Engineer: The target is an endonuclease from a Planctomycetota bacterium, and the chain shown may be only one domain of it.
Target sequence: MGNSCVKEVGAGIGQRVVVVLPLPPRELSPNARPHWAAKARAVRQYRETAYLSSLAVRPARPLHAARVTSRFFFRTQRRRDRDNLLASLKPAFDGIADARVVANDAGMIHMPVEQYVDRTDPRVEIAVETLP
Starting binder, a 93-residue minibinder: VSAAIRRFQRQIRSLLDSGELTLKELKAIARAVKRLEGMPKKKKRFFNRAFKKLIKEAEKAGTKEDEPVDQEILNKVAAVIAEVFEELEKEDQ

In silico complex, binder last:
């Protein structure tokens, strides 16, 4: 009787949220060589965009340890370096932490980046879910 | 209306449905509208003027950055958002 109770619900049921963002601007690519002011502006703006998008899906309590899967949807198929794609999202991960979706970005465990084609809605989907 | 604009509308609707909006969040929305591509300049100007006024009203009321704005201001924010997006839907006709 006692073990059918509430105490296991939170532990057995993970939380999962998906933050949806525009593709990172070109200035955030590790391969880009933008003017430093343009880079700084892109960092601030993408971080704030991620912050606002994260507030819309924020869980009731920050996740302390989370599996993060970043899914890119590009207009066209091209060869793209997964490590560079992940690096371009650094301001987004900061914005997700700013919104308290996670307690801090050190608790994020990044899964391999995924790539897809969507000609009508280029975007990034960042799935953040509790570790078991 | 682009997917990006529809997504922005849904995100803002979700924030407003929580029943609270902090001054920091109101300011972030105002900045996001300035960056939103695909929205006509006339609509952006209307948003910007309306939000600037509401931000000033909240500041005059002594609202702190992490503190929710008064319900009256929240209702006005919701009205501005509803008006602009309703007009955007009509223009797609």
């Amino acid at each position: 009787m006692g073990n059918s109770c509430v105490k296991e619900v939170g532990a057995g049921i993970g939380q999962r949220v998906v933050v949806v963002l525009p593709l990172p601007p070109r200035e955030l690519s590790p391969n880009a060589r933008p003017h430093w002011a343009a880079k700084a502006r892109a960092v601030r703006q993408y971080r704030e965009t991620a912050y606002l998008s994260s507030l819309a899906v924020r869980p009731a309590r920050p996740l302390h340890a989370a599996r993060v899967t970043s899914r890119f949807f590009f207009r066209t198929q091209r060869r793209r370096d997964r490590d560079n794609l992940l690096a371009s999202l650094k301001p987004a991960f900061d914005g997700i932490a700013d919104a308290r979706v996670v307690a801090n970005d050190a608790g994020m465990i990044h899964m391999p980046v995924e790539q897809y084609v969507d000609r009508t809605d280029p975007r990034v989907e960042i799935a953040v879910e509790t570790l078991p | 209306v682009s997917a990006a604009i529809r997504r922005f509308q849904r995100q803002i609707r979700s924030l407003l449905d929580s029943g609270e909006l902090t001054l920091k969040e109101l300011k972030a929305i105002a900045r996001a509208v300035k960056r939103l591509e695909g929205m006509p300049k006339k609509k952006k100007r209307f948003f910007n003027r309306a939000f600037k006024k509401l931000i000033k009203e909240a500041e005059k009321a002594g609202t702190k950055e992490d503190e929710p704005v008064d319900q009256e201001i929240l209702n006005k924010v919701a009205a501005v958002i509803a008006e602009v997006f309703e007009e955007l839907e009509k223009e797609d006709q």
Where does the binder sit?

Analyst: Mainly along a target helix running from Gln45 to Ala56, with a strand at Val20 and a loop at Asp121 beside it. Binder helix 1 covers Val20, Asp121 and the Ser53 to Ala56 end, while binder helix 2 lies along Gln45 to Leu55. The site mixes greasy patches with acidic residues, Glu48 and Asp121. Everything here, shapes and effects alike, is what a structure prediction model leads us to expect, and real binding may differ.

Engineer: The starting design is the baseline, then. Take L15F, in helix 1. What does the leucine do?

Analyst: Binder Leu15 rests against target Leu55. With the swap, computed binding goes down sharply, so the baseline stays. Phe15 still reaches Leu55, so the contacts don't explain the drop. A bulkier aromatic ring may fit less well here, but that is only a guess.

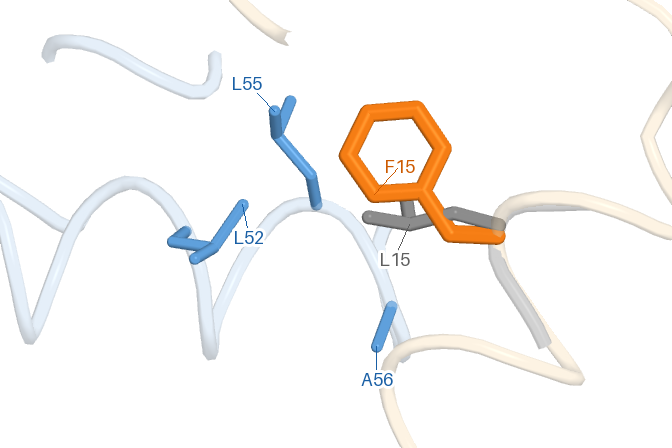
Close-up of L15F, with the old side chain in gray, the new one in orange, and target residues Leu52, Leu55 and Ala56 in blue. Here and below, any dashes link polar atoms that lie close in one sampled model; the description keeps to bonds found in a majority of the models.

Engineer: Next is R7N, one helix 1 side chain for another. What is at stake?

Analyst: Binder Arg7 lies against target Val20 and forms a salt bridge with target Asp121. The predicted effect of the swap is strongly negative, and the mutant is dropped. The model no longer places the binder with confidence. Asparagine is shorter and uncharged, so it probably can't replace the salt bridge.

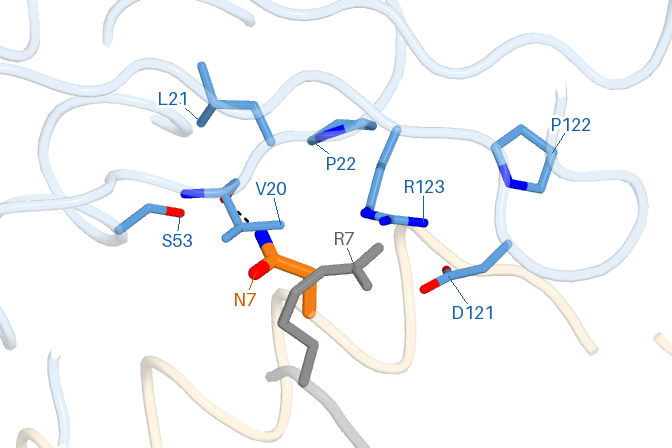
Close-up of R7N, showing target residues Val20, Leu21, Pro22, Ser53, Asp121, Pro122 and Arg123.

Engineer: Now a double mutant, A3G + R35N, with one swap in each of the first two helices.

Analyst: Binder Ala3 touches target Asp121. Binder Arg35 does more: it lies along target Gln45, pairs its charge with target Glu48 and hydrogen-bonds to target Thr49. Predicted affinity is far lower for the pair, and the baseline holds. Again the model finds no placement it trusts. Losing the positive charge opposite Glu48 is a likely contributor, but the two swaps come together, so neither can be blamed alone.

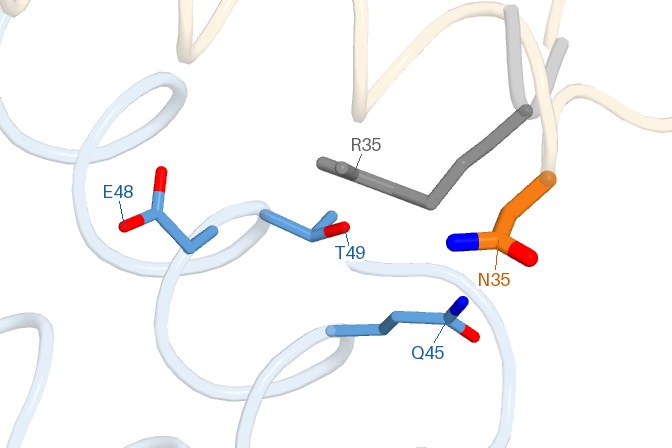
Close-up of R35N from this double mutant, showing target residues Gln45, Glu48 and Thr49.

Engineer: What about I12L? It exchanges one greasy side chain for another of the same size.

Analyst: Binder Ile12 is in helix 1 but has no lasting contact with the target. The mutant is superior by the score, and I12L is carried into the baseline. Leu12 has no lasting target contact either, so the contacts leave the gain unexplained. An indirect effect through the binder itself is possible.

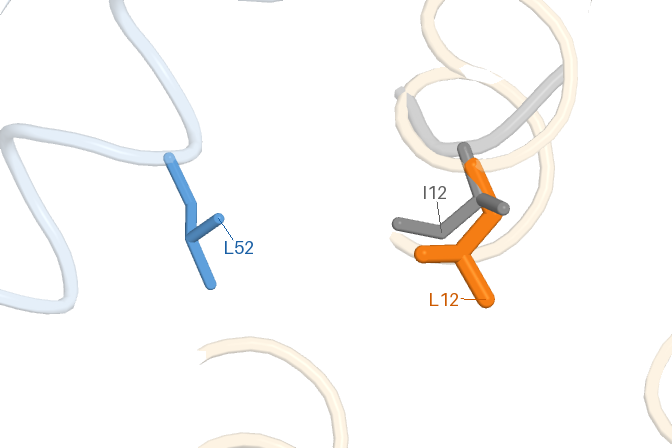
Close-up of I12L, showing target residue Leu52.

Engineer: On that new baseline, consider L15P + R31E.

Analyst: Binder Leu15 sits on target Leu55, and binder Arg31, in helix 2, forms a salt bridge with target Glu48. Computed binding falls steeply, so neither swap is kept. No trustworthy placement remains. Proline tends to disrupt a helix, and glutamate would put a negative charge near Glu48; either could plausibly hurt, and the pair doesn't tell us which does.

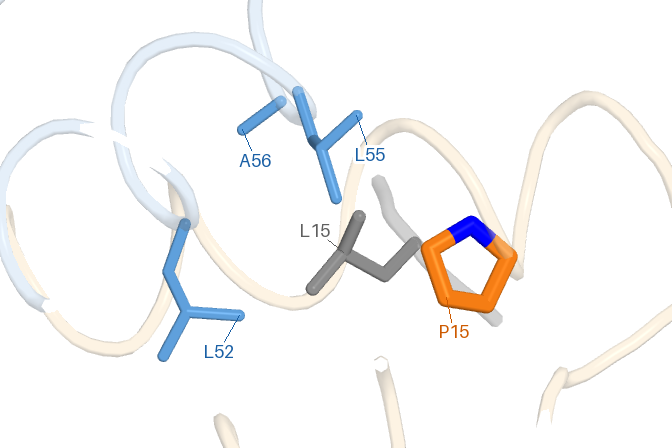
Close-up of L15P from this double mutant, laid onto the earlier design's pose, showing target residues Leu52, Leu55 and Ala56.

Engineer: I5T puts a polar side chain in place of a greasy one. Does Ile5 meet the target?

Analyst: Not in any lasting way, though it is in helix 1 near residues that do. The predicted effect is positive, and I5T joins the baseline. Thr5 makes no lasting target contact either, but its neighbors shift: binder Ala4 now meets target Pro22, and binder Phe8 meets target Thr49 and Leu52. In exchange, binder Ser14 loses its contacts at target Ala56, and binder Lys24 loses target Tyr51. The benefit is probably indirect.

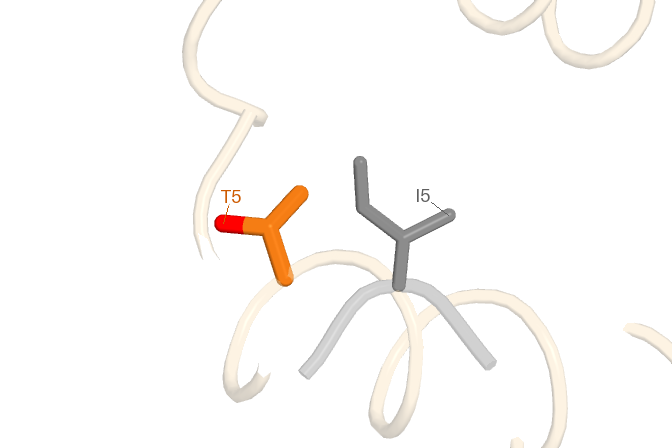
Close-up of I5T, with no target residue near enough to be drawn.

Engineer: Then comes A4D + I29M, one swap in helix 1 and one in helix 2.

Analyst: Binder Ala4 rests on target Pro22, and binder Ile29 only grazes target Leu52. By the score, this double mutant beats the baseline and replaces it. Asp4 keeps the Pro22 contact, though it sits close to target Asp121, which carries the same charge. Met29 still only grazes Leu52. Phe8 lets go of target Thr49, and Leu12 of target Leu52. Nothing in these contacts accounts for the gain, and the pair alone doesn't show which swap brings it.

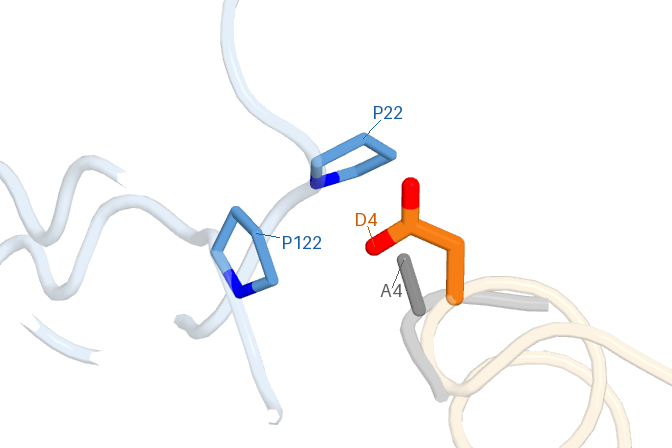
Close-up of A4D from this double mutant, showing target residues Pro22 and Pro122.

Engineer: N48R moves us to helix 3. Is that part of the interface?

Analyst: No, binder Asn48 has no lasting contact with the target. Even so, predicted affinity is much lower with arginine there, and the baseline is unchanged. The model loses confidence in how the binder docks. Since Asn48 isn't a contact residue, the interface offers no explanation; the added bulk and charge may disturb the binder itself.

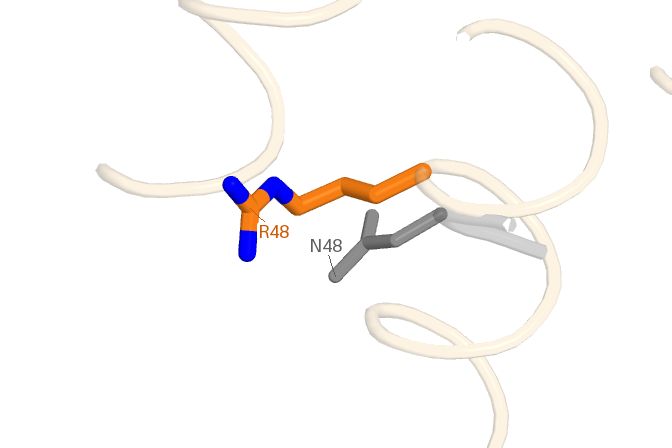
Close-up of N48R, laid onto the earlier design's pose, with no target residue near enough to be drawn.

Engineer: How does L15F + E25S fare on this baseline?

Analyst: Here binder Leu15 touches target Leu52, Leu55 and Ala56. Binder Glu25, in helix 2, lies against target Leu55 and forms a salt bridge with target Arg58. The mutant is inferior by a wide margin, and both swaps are rejected. It has no reliable predicted placement. Loss of the charge facing Arg58 is a reasonable suspect, but this pair can't settle it.

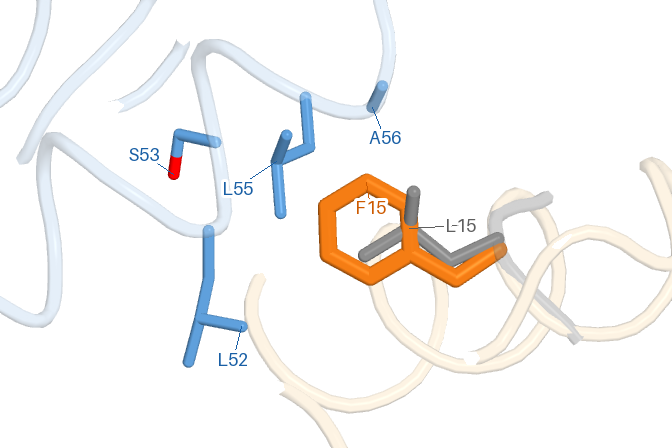
Close-up of L15F from this double mutant, laid onto the earlier design's pose, showing target residues Leu52, Ser53, Leu55 and Ala56.

Engineer: So what does E25S do by itself?

Analyst: It removes the same Leu55 contact and Arg58 salt bridge. Computed binding again goes down heavily, and the baseline stands. The docking is again uncertain. Serine is small and uncharged, so it likely can't pair with Arg58. This swap is enough on its own to cause a large predicted loss.

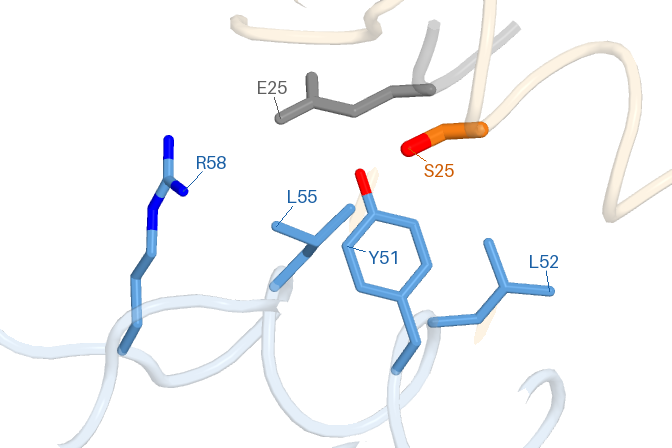
Close-up of E25S, showing target residues Tyr51, Leu52, Leu55 and Arg58.

Engineer: And A3P + L15F, both in helix 1?

Analyst: Binder Ala3 touches target Asp121, and Leu15 covers target Leu52, Leu55 and Ala56. The predicted effect is close to nil, so the baseline stays. Pro3 makes only slight contact with target Thr120 and Asp121, while Phe15 keeps Leu55 alone of its three partners. Phe15 is still greasy, which may be enough at this spot.

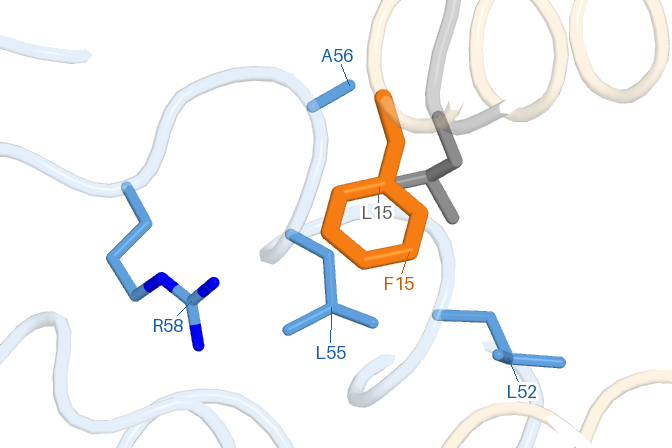
Close-up of L15F from this double mutant, showing target residues Leu52, Leu55, Ala56 and Arg58.

Engineer: R6K keeps the positive charge. Does Arg6 touch the target?

Analyst: It has no lasting contact, despite being in helix 1. Predicted affinity is about the same, and the swap isn't adopted. Lys6 makes no lasting contact either, though Leu15 loses target Leu52. Keeping the charge at a position off the interface probably explains the small effect.

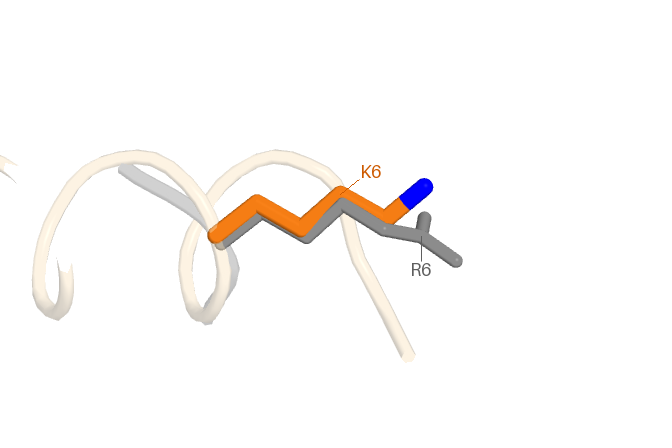
Close-up of R6K, with no target residue near enough to be drawn.

Engineer: What of L15F alone on the current baseline?

Analyst: Leu15 still has its three partners, target Leu52, Leu55 and Ala56. Computed binding barely moves, and leucine is retained. Phe15 keeps only Leu55. The same swap is far worse on the starting design, so its effect depends on the surrounding sequence, and the contacts don't show why.

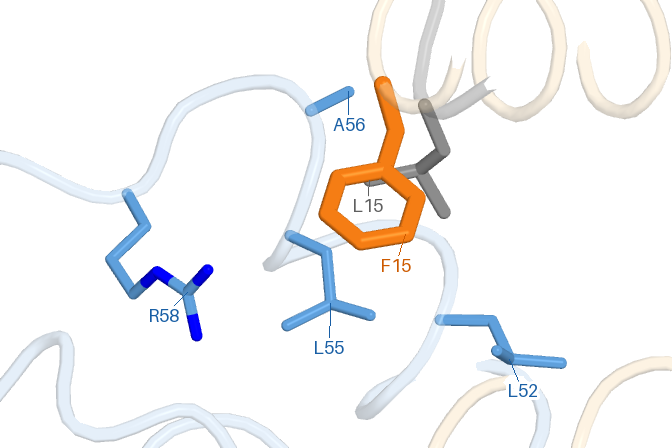
Close-up of L15F, showing target residues Leu52, Leu55, Ala56 and Arg58.

Engineer: D4A returns position 4 to alanine but leaves Met29 in place.

Analyst: Binder Asp4 rests on target Pro22, near the like-charged Asp121. Without it, the mutant is far inferior by the score, so Asp4 stays. Ala4 only grazes Asp121, and target Leu52 loses both Phe8 and Leu15. Ser14 and Lys24 regain their contacts with target Ala56 and Tyr51, but that doesn't make up for it. The lost greasy contacts may contribute. With Met29 present, then, Asp4 matters a great deal in the prediction.

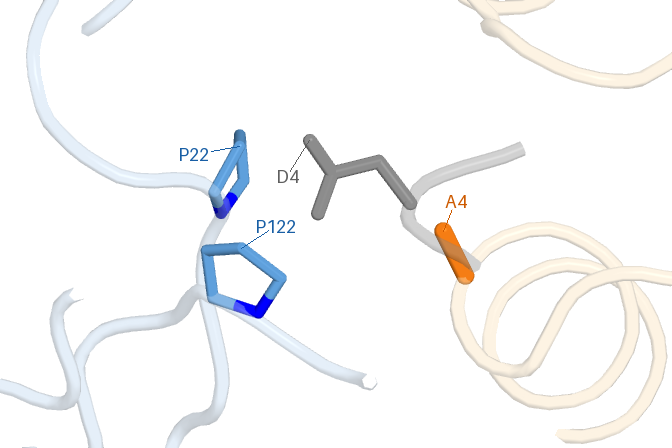
Close-up of D4A, showing target residues Pro22 and Pro122.

Engineer: F46E puts a charge in place of an aromatic ring in helix 3.

Analyst: Binder Phe46 has no lasting target contact. The predicted effect is roughly neutral, and the baseline is kept. Glu46 stays clear of the target too, while Leu15 loses target Leu52 and Ala56. Being off the interface probably makes position 46 tolerant.

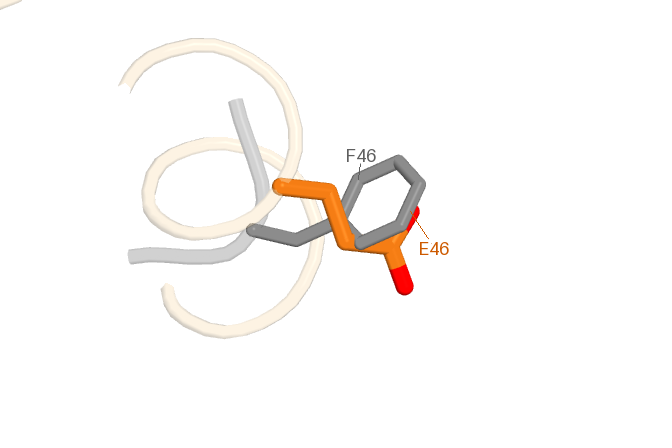
Close-up of F46E, with no target residue near enough to be drawn.

Engineer: And A3P without a partner?

Analyst: Ala3 touches target Asp121. The mutant is level with the baseline, which remains as it is. Pro3 keeps the Asp121 contact and Arg7 gains target Arg123, while Leu15 loses Leu52 and Ala56. Proline is often tolerated near the start of a helix, which may be why little changes.

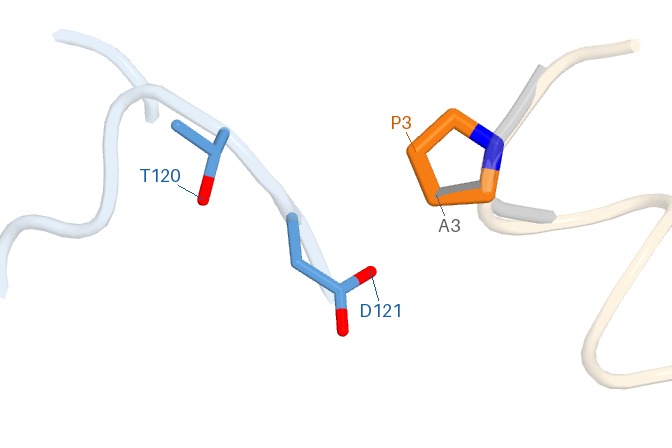
Close-up of A3P, showing target residues Thr120 and Asp121.

Engineer: Which design comes out best overall?

Analyst: The baseline carrying I12L, I5T, A4D and I29M. Its predicted affinity is far higher than the starting design's, and its predicted interface is confident.
Best design: VSADTRRFQRQLRSLLDSGELTLKELKAMARAVKRLEGMPKKKKRFFNRAFKKLIKEAEKAGTKEDEPVDQEILNKVAAVIAEVFEELEKEDQ

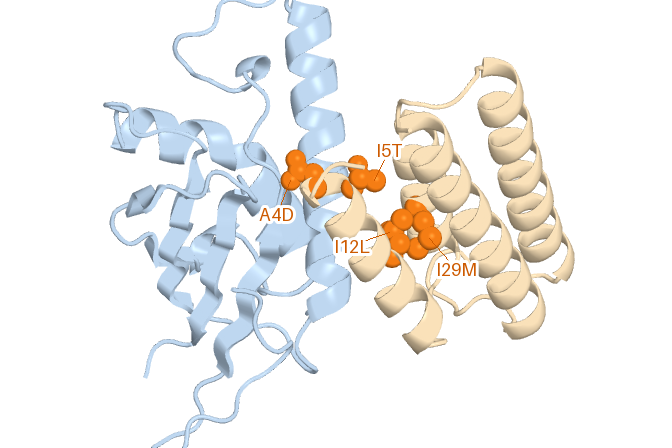
The whole final complex, with the target in pale blue, the binder in pale orange, and the side chains that differ from the start as orange spheres.

Engineer: What does this target want from a binder?

Analyst: The predictions favor charges matched to the target's own. Arg7 faces Asp121 and Glu25 faces Arg58; the small, uncharged replacements tried there cost a lot. Arg31 and Arg35 both face Glu48, and keeping them positive looks wise, though each is tested only alongside another swap.

Between those charges, the predictions favor greasy contact with Leu52, Leu55 and Ala56. Leu15 supplies it; phenylalanine is tolerated in the improved design but not in the starting one. Phe8 and Ala28 also meet Leu52, and Gln11 hydrogen-bonds to Ser53, but none of these three is tested.

At the edge, Asp4 is favored over alanine beside Pro22, despite nearby Asp121. Position 3 accepts alanine or proline.

Residues off the interface count too. Leu12 and Thr5 help in the predictions, and arginine at 48 is best avoided, while Lys6 and Glu46 change little. Contacts alone, then, don't predict every outcome.